The starting design is a 121-residue nanobody that finds no dependable position on its target, a Bradyrhizobium protein with a ubiquitin-like protease domain. All structures here are computed, and every effect comes from comparing modelled interfaces, with nothing measured.

Target sequence: MADFLFLPVNDASATDLNRRGSHWSFLLVDRRVRGRLVAYHYDSVLGYNDRFAATIAERVGANLQDAPISQQRNEYDCGVFVVDGTRALVSRLAAGPQPDLNLRNLVVDRRAL

Starting nanobody: QVQLQESGGGLEQPGGSLRLSCATSGVTFSRSRLGWYRQAPGKQRELVATFVNEYNIKYADFVEGRFTISRDNAKNTVYLQMNGLRPEDTAVYYCHALTLPDGSFRKYDYWGQGTQVTVSS

Modelled complex:
């Protein structure tokens, strides 16, 4: 069982097929302590995907926790935040056993799409 | 300390207008989601309007283009311009801030005390 799991979060509804998802965020699930899974929710539009993140956290048996990430200033860059946020966290996880999970100063690069 | 203070409520006739104000302190607008909710007697509190981000606003369907949320960053104030008022708009209106403080892994909801809006039938 991998120690960390990255899960995308989208606001699309499976029960309303006419509603298309318009916003992406992500979870980092820390599974290092069996029976005490924590899912960190990174959302570049604060609070937007909370319900969807809570559903995923419940299904994987993790306690949902907010996590700081820089906030997008437009309506279309959420995917860039997911990609750059994930890359930053992967780099930190590879560098040592106690990664800094705070992305409040994340700088996103649209060119790296 | 985060504080939210609503004002501008009152009694209006159907079709009338009111402008609600929410003076904020201790709120960093770039790291907060600001909006308005309302609660009629015996009903659950419901969203009226919220800033999703600097450029996007969400309105509840019942607003139907009648209300406009705005903000003045220099005054730390959020507004709700309410036009075309109807008796069903009668409620206590609450300013709301969802804040994730710098360096925190916990977001907080803050609510004002509310301002009464009454639209006579």

Residues are numbered sequentially along each chain, without an antibody scheme. Every substitution is in the nanobody and is judged against the baseline, the best design so far.

## Position 52

What happens when V52I lengthens a CDR2 side chain by one carbon? Predicted affinity stays about the same. I52 rests against target V45, whereas the valine design has no settled placement, but this hydrophobic contact brings no clear advantage. The baseline keeps valine.

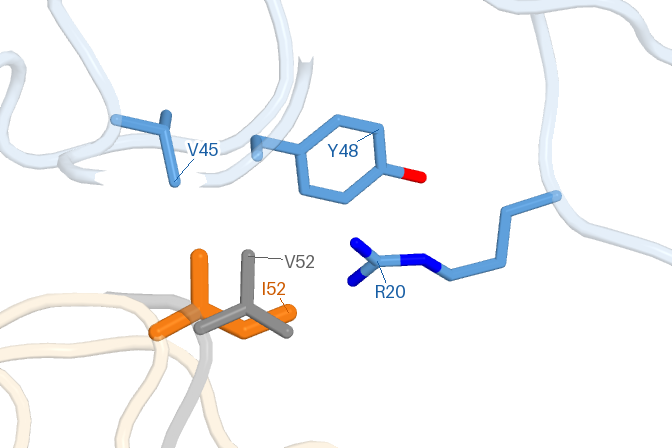
V52I near target R20, V45 and Y48, with the old side chain gray, the new one orange and target residues blue. Only one of the repeated predictions is pictured each time, with dashes for its possible hydrogen bonds; the text counts only contacts that most of the models share.

## Position 33

How does a charge reversal in CDR1, R33E, fare? It is expected to reduce affinity, so arginine stays. Neither design docks reliably, which leaves no contact to account for the loss.

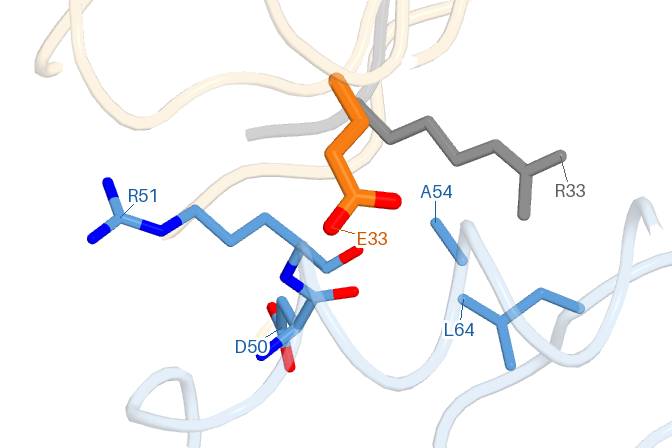
R33E near target D50, R51, A54 and L64, with the old binder laid onto the new pose.

## Position 103

What does G103Y do in CDR3? It leaves predicted binding essentially unchanged and is not kept. An aromatic ring offers far more surface than glycine, yet the nanobody's placement remains uncertain.

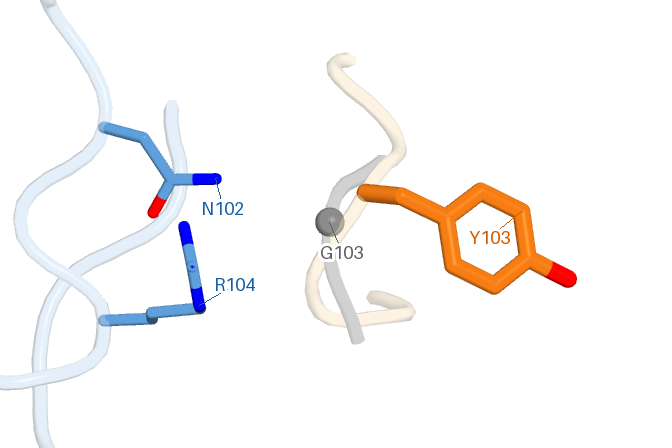
G103Y beside target N102 and R104.

## Position 102

And D102W, one residue earlier? This variant is predicted to bind more weakly and is dropped. It exchanges a small acid for a bulky ring, but without a trustworthy pose we cannot separate the effects of charge and size.

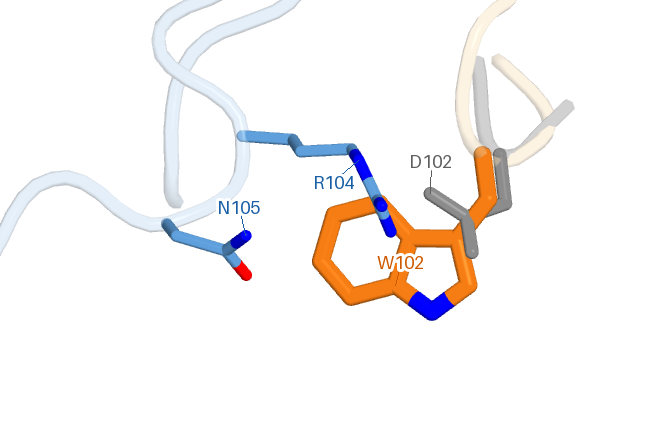
D102W beside target R104 and N105.

## Position 105

What follows when F105G removes a CDR3 side chain altogether? Affinity is expected to fall, and phenylalanine stays. No reliable contacts show why, though glycine both gives up hydrophobic surface and loosens the backbone.

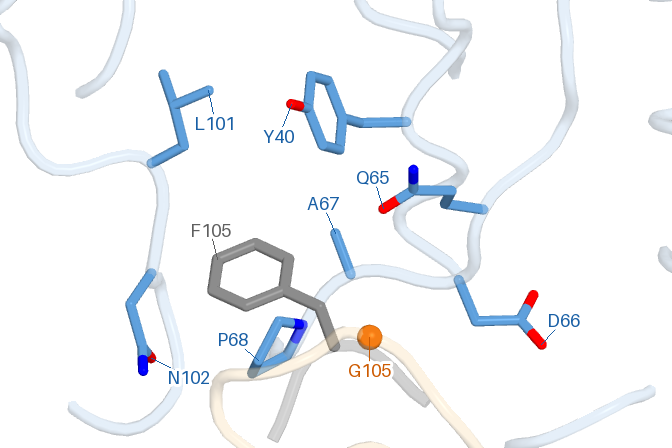
F105G among target Y40, Q65 to P68, L101 and N102.

## Position 105 again

How does F105L compare, with a side chain that is still hydrophobic? It too is predicted to bind more weakly than the baseline and is set aside. The pose is unresolved, but the two results suggest that the ring's size or flatness matters.

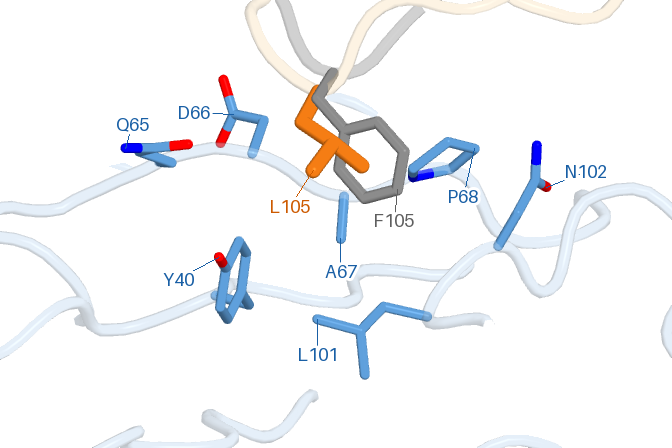
F105L among target Y40, Q65 to P68, L101 and N102.

## Position 106

What comes of R106Y, next along CDR3? The substitution is expected to reduce affinity, so arginine remains. A positive charge gives way to a neutral ring, but neither model is firm enough to identify the cause.

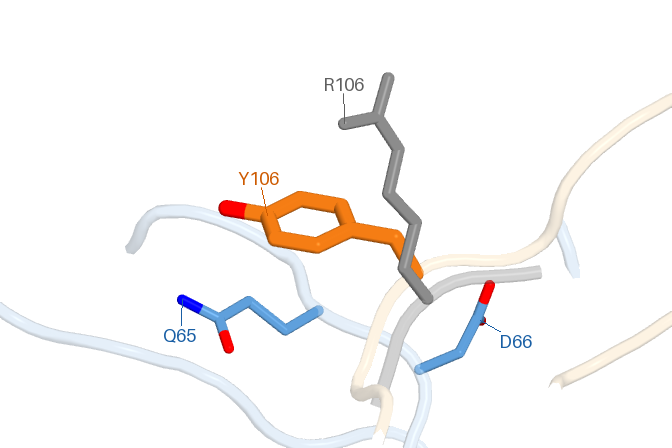
R106Y near target Q65 and D66.

## Position 107

What if K107P puts proline into CDR3? Predicted affinity hardly moves, and the baseline keeps lysine. Proline removes a charge and a backbone hydrogen-bond donor, but with both designs poorly placed, this says little about a formed interface.

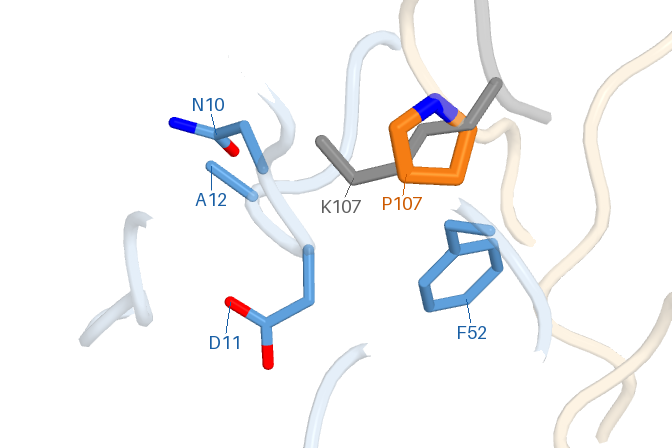
K107P near target N10, D11, A12 and F52, with the old binder laid onto the new pose.

## Position 32

Back in CDR1, what is the effect of S32G? Weaker binding is predicted, and serine stays. Extra backbone freedom could be responsible, though there is no dependable pose to check this against.

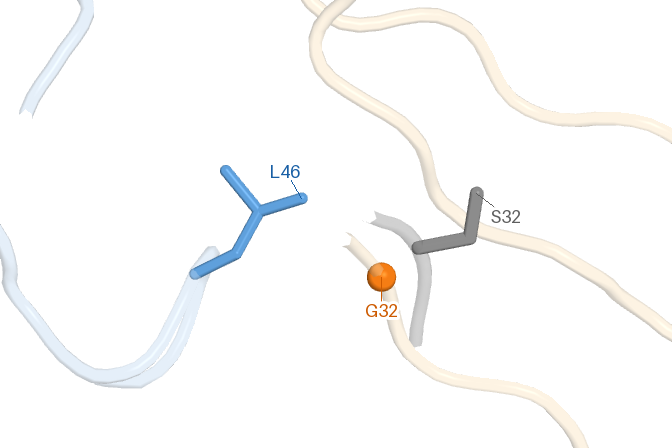
S32G near target L46.

## Position 33 again

How does R33G fare, removing the charge instead of reversing it? It is expected to reduce affinity and is discarded. The docking is still ambiguous, but since glycine and glutamate both lose ground, arginine itself probably contributes something.

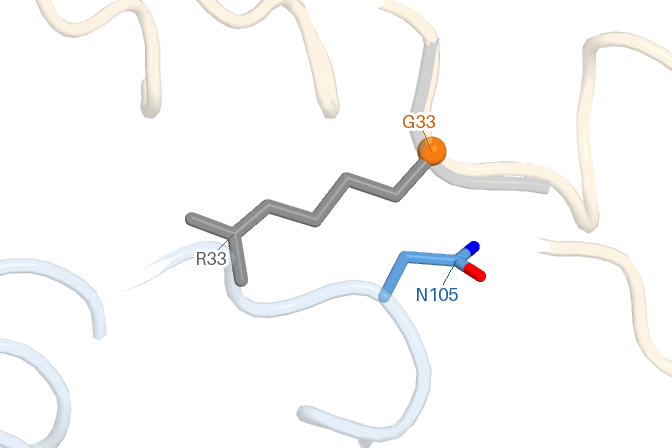
R33G near target N105, with the old binder laid onto the new pose.

## Position 34

What about L34M, one hydrophobic residue for another in CDR1? This variant is predicted to bind more tightly and becomes the baseline. The nanobody now takes a defined position, although M34 makes no consistent contact with the target. This position usually faces a nanobody's core, so methionine may act indirectly by adjusting how the loops are supported.

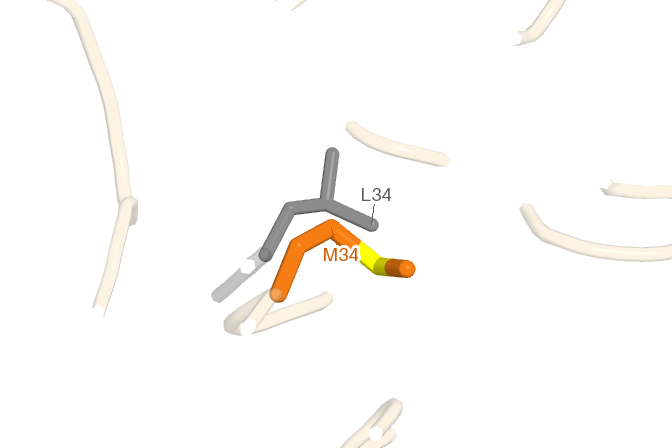
L34M, with no target residue close enough to be drawn.

## Another look at position 105

With M34 in place, what does F105N do? It is expected to reduce affinity, so phenylalanine stays. In the baseline, F105 nestles among target Y40, D66, A67, P68, L101 and N102. With asparagine, the defined pose disappears. The ring appears to be an anchor, covering a partly hydrophobic patch in a way that glycine, leucine and asparagine cannot match.

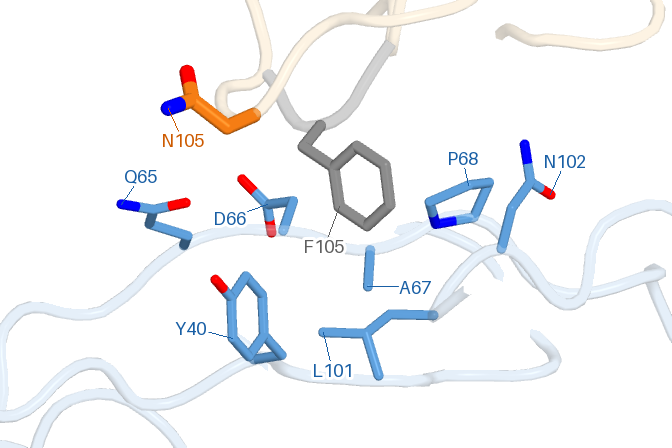
F105N among target Y40, Q65 to P68, L101 and N102.

## Position 30

What happens when S30D adds an acid to CDR1? No real change in affinity is predicted, and serine is retained. S30 only grazes target Q71, and D30 has no lasting partner, as one might expect at the interface's rim. The neighboring nanobody residue R31 also comes close to the similarly charged target R104.

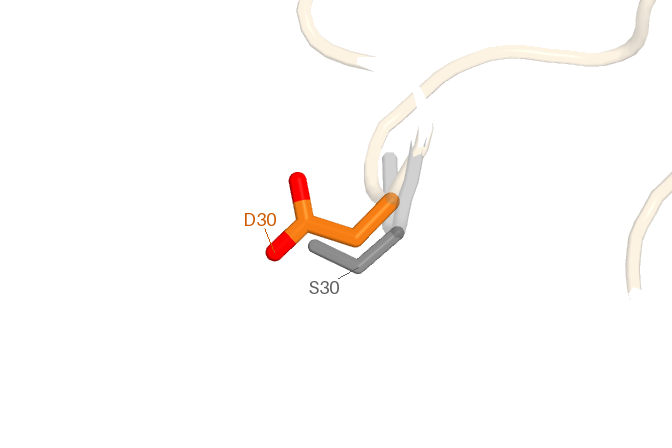
S30D, with no target residue close enough to be drawn.

## Position 56

How does the design respond to N56P in CDR2? It is predicted to bind much more tightly, and the baseline becomes L34M+N56P. N56 lies against target V45 and hydrogen-bonds to the backbone of target N74, whereas P56 merely brushes target E75.

The new contacts arise elsewhere. Nanobody R33 hydrogen-bonds to the backbone of target L46, nanobody N53 does the same with target Q71, and nanobody V52 settles against target Q72. Proline restricts the backbone, so it plausibly holds CDR2 in a shape that lets other residues engage.

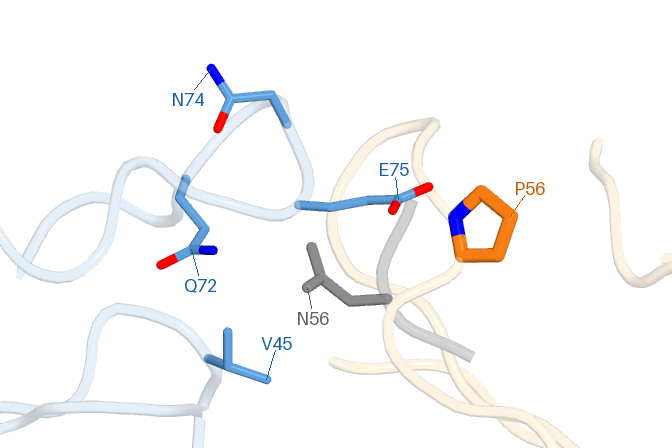
N56P near target V45, Q72, N74 and E75.

## Position 52 again

What does V52Y do to this baseline? It is expected to reduce affinity sharply, so valine stays. V52 fits against target V45 and Q72. Y52 keeps V45, exchanges Q72 for L46 and Q71, and hydrogen-bonds to Q71.

Around it, the loop's contacts shift. Nanobody Y55 leaves target R73 for target V45 and Y48, and nanobody P56 presses closer to target E75. Nanobody N53 loses its bond to the target Q71 backbone, and nanobody I57 loses target V45. The ring seems too large for this site, disrupting more than its own contacts repay.

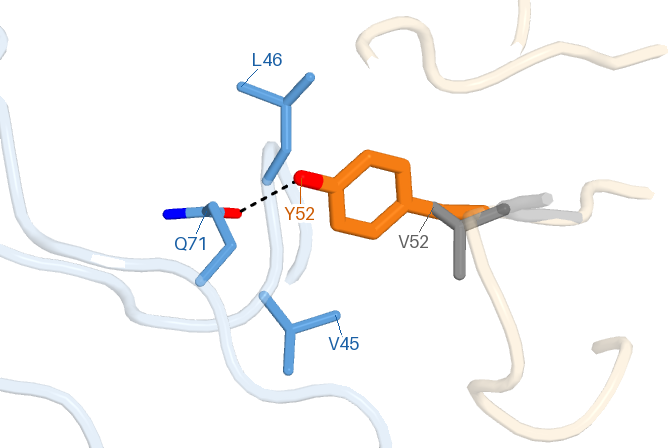
V52Y near target V45, L46 and Q71, with the old binder laid onto the new pose.

## Position 100

What is the result of L100E in CDR3? Much weaker binding is predicted, and leucine remains. L100 sits against target L46 and P68, while the glutamate variant has no reliable pose. Those nonpolar side chains cannot compensate a carboxylate for the water it would shed, which probably explains the loss.

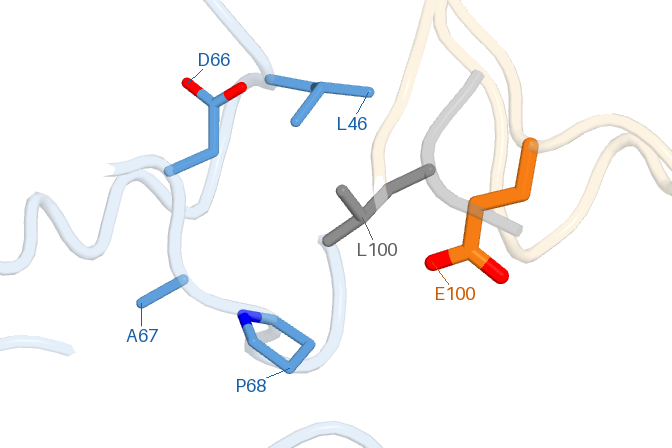
L100E near target L46, D66, A67 and P68, with the variant laid onto the earlier design's pose.

## Position 57

How does I57V fare, trimming one carbon in CDR2? It is expected to enhance affinity and joins the baseline. Both side chains contact target V45 and Y48, while nanobody K58 loses its contact with Y48. These contacts do not explain the gain, though the smaller residue may let the loop sit more comfortably.

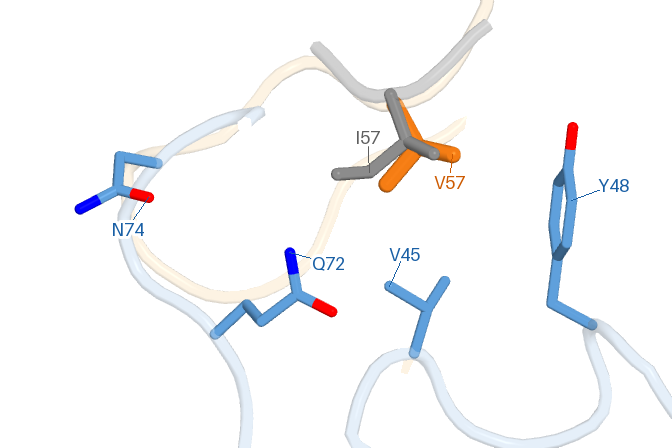
I57V near target V45, Y48, Q72 and N74.

## Position 31

What does the charge reversal R31D do in CDR1? Predicted affinity is about level with the baseline, and the substitution is not adopted. R31 lies near target R104, positive beside positive, and D31 turns this into a salt bridge. If the pair is exposed, water may screen both the repulsion and the attraction.

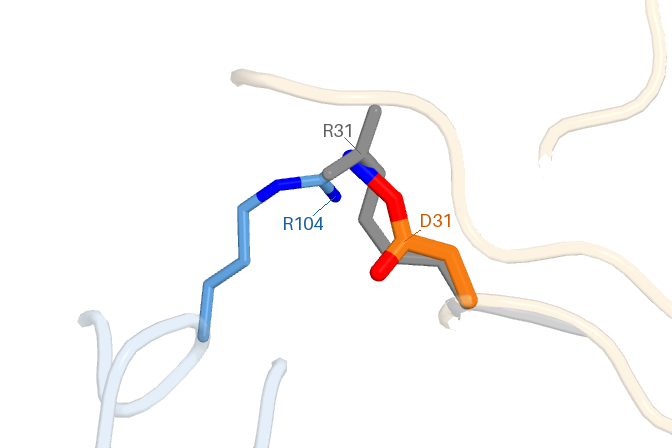
R31D beside target R104.

## What this target asks of a binder

So which design comes out on top? L34M+N56P+I57V has a confidently modelled interface and is predicted to bind far more tightly than the start.

Final nanobody: QVQLQESGGGLEQPGGSLRLSCATSGVTFSRSRMGWYRQAPGKQRELVATFVNEYPVKYADFVEGRFTISRDNAKNTVYLQMNGLRPEDTAVYYCHALTLPDGSFRKYDYWGQGTQVTVSS

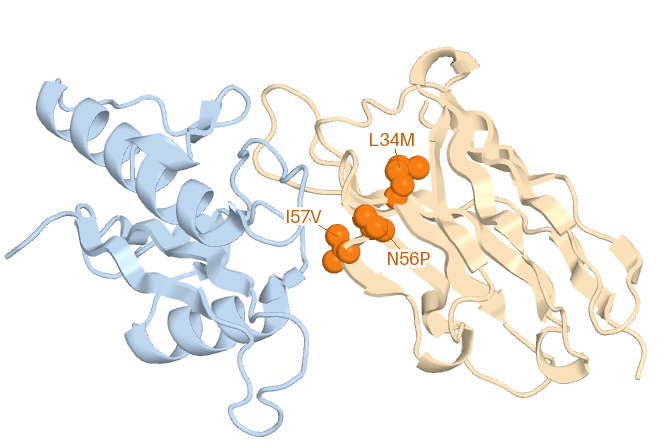
The final complex, with the target pale blue, the binder pale orange and the side chains that differ from the start as orange spheres.

The predictions favor hydrophobic anchors in CDR3. F105 supplies an aromatic ring for the target patch around Y40, P68 and L101, and L100 covers target L46 and P68, with nanobody L98 also meeting L46. In CDR2, they favor compact hydrophobic residues at 52 and 57 against target V45. M34 and P56 appear to shape the binding surface while making little or no contact themselves.

Polar contacts complete the modelled interface. Nanobody R33 bonds to the target L46 backbone, and nanobody N53 to that of target Q71 and Q72. Salt bridges join nanobody E54 to target R73, nanobody D102 to target R104, and nanobody K107 to target D50 and D66. The substitutions tried at 33 and 102 support keeping arginine and aspartate, although they precede any settled pose, and the individual worth of the other polar contacts is unproven.

The predictions argue against a bulky ring at 52, an acid at 100, and giving up the ring at 105. They offer no clear reward for acids at 30 or 31, even when a salt bridge forms.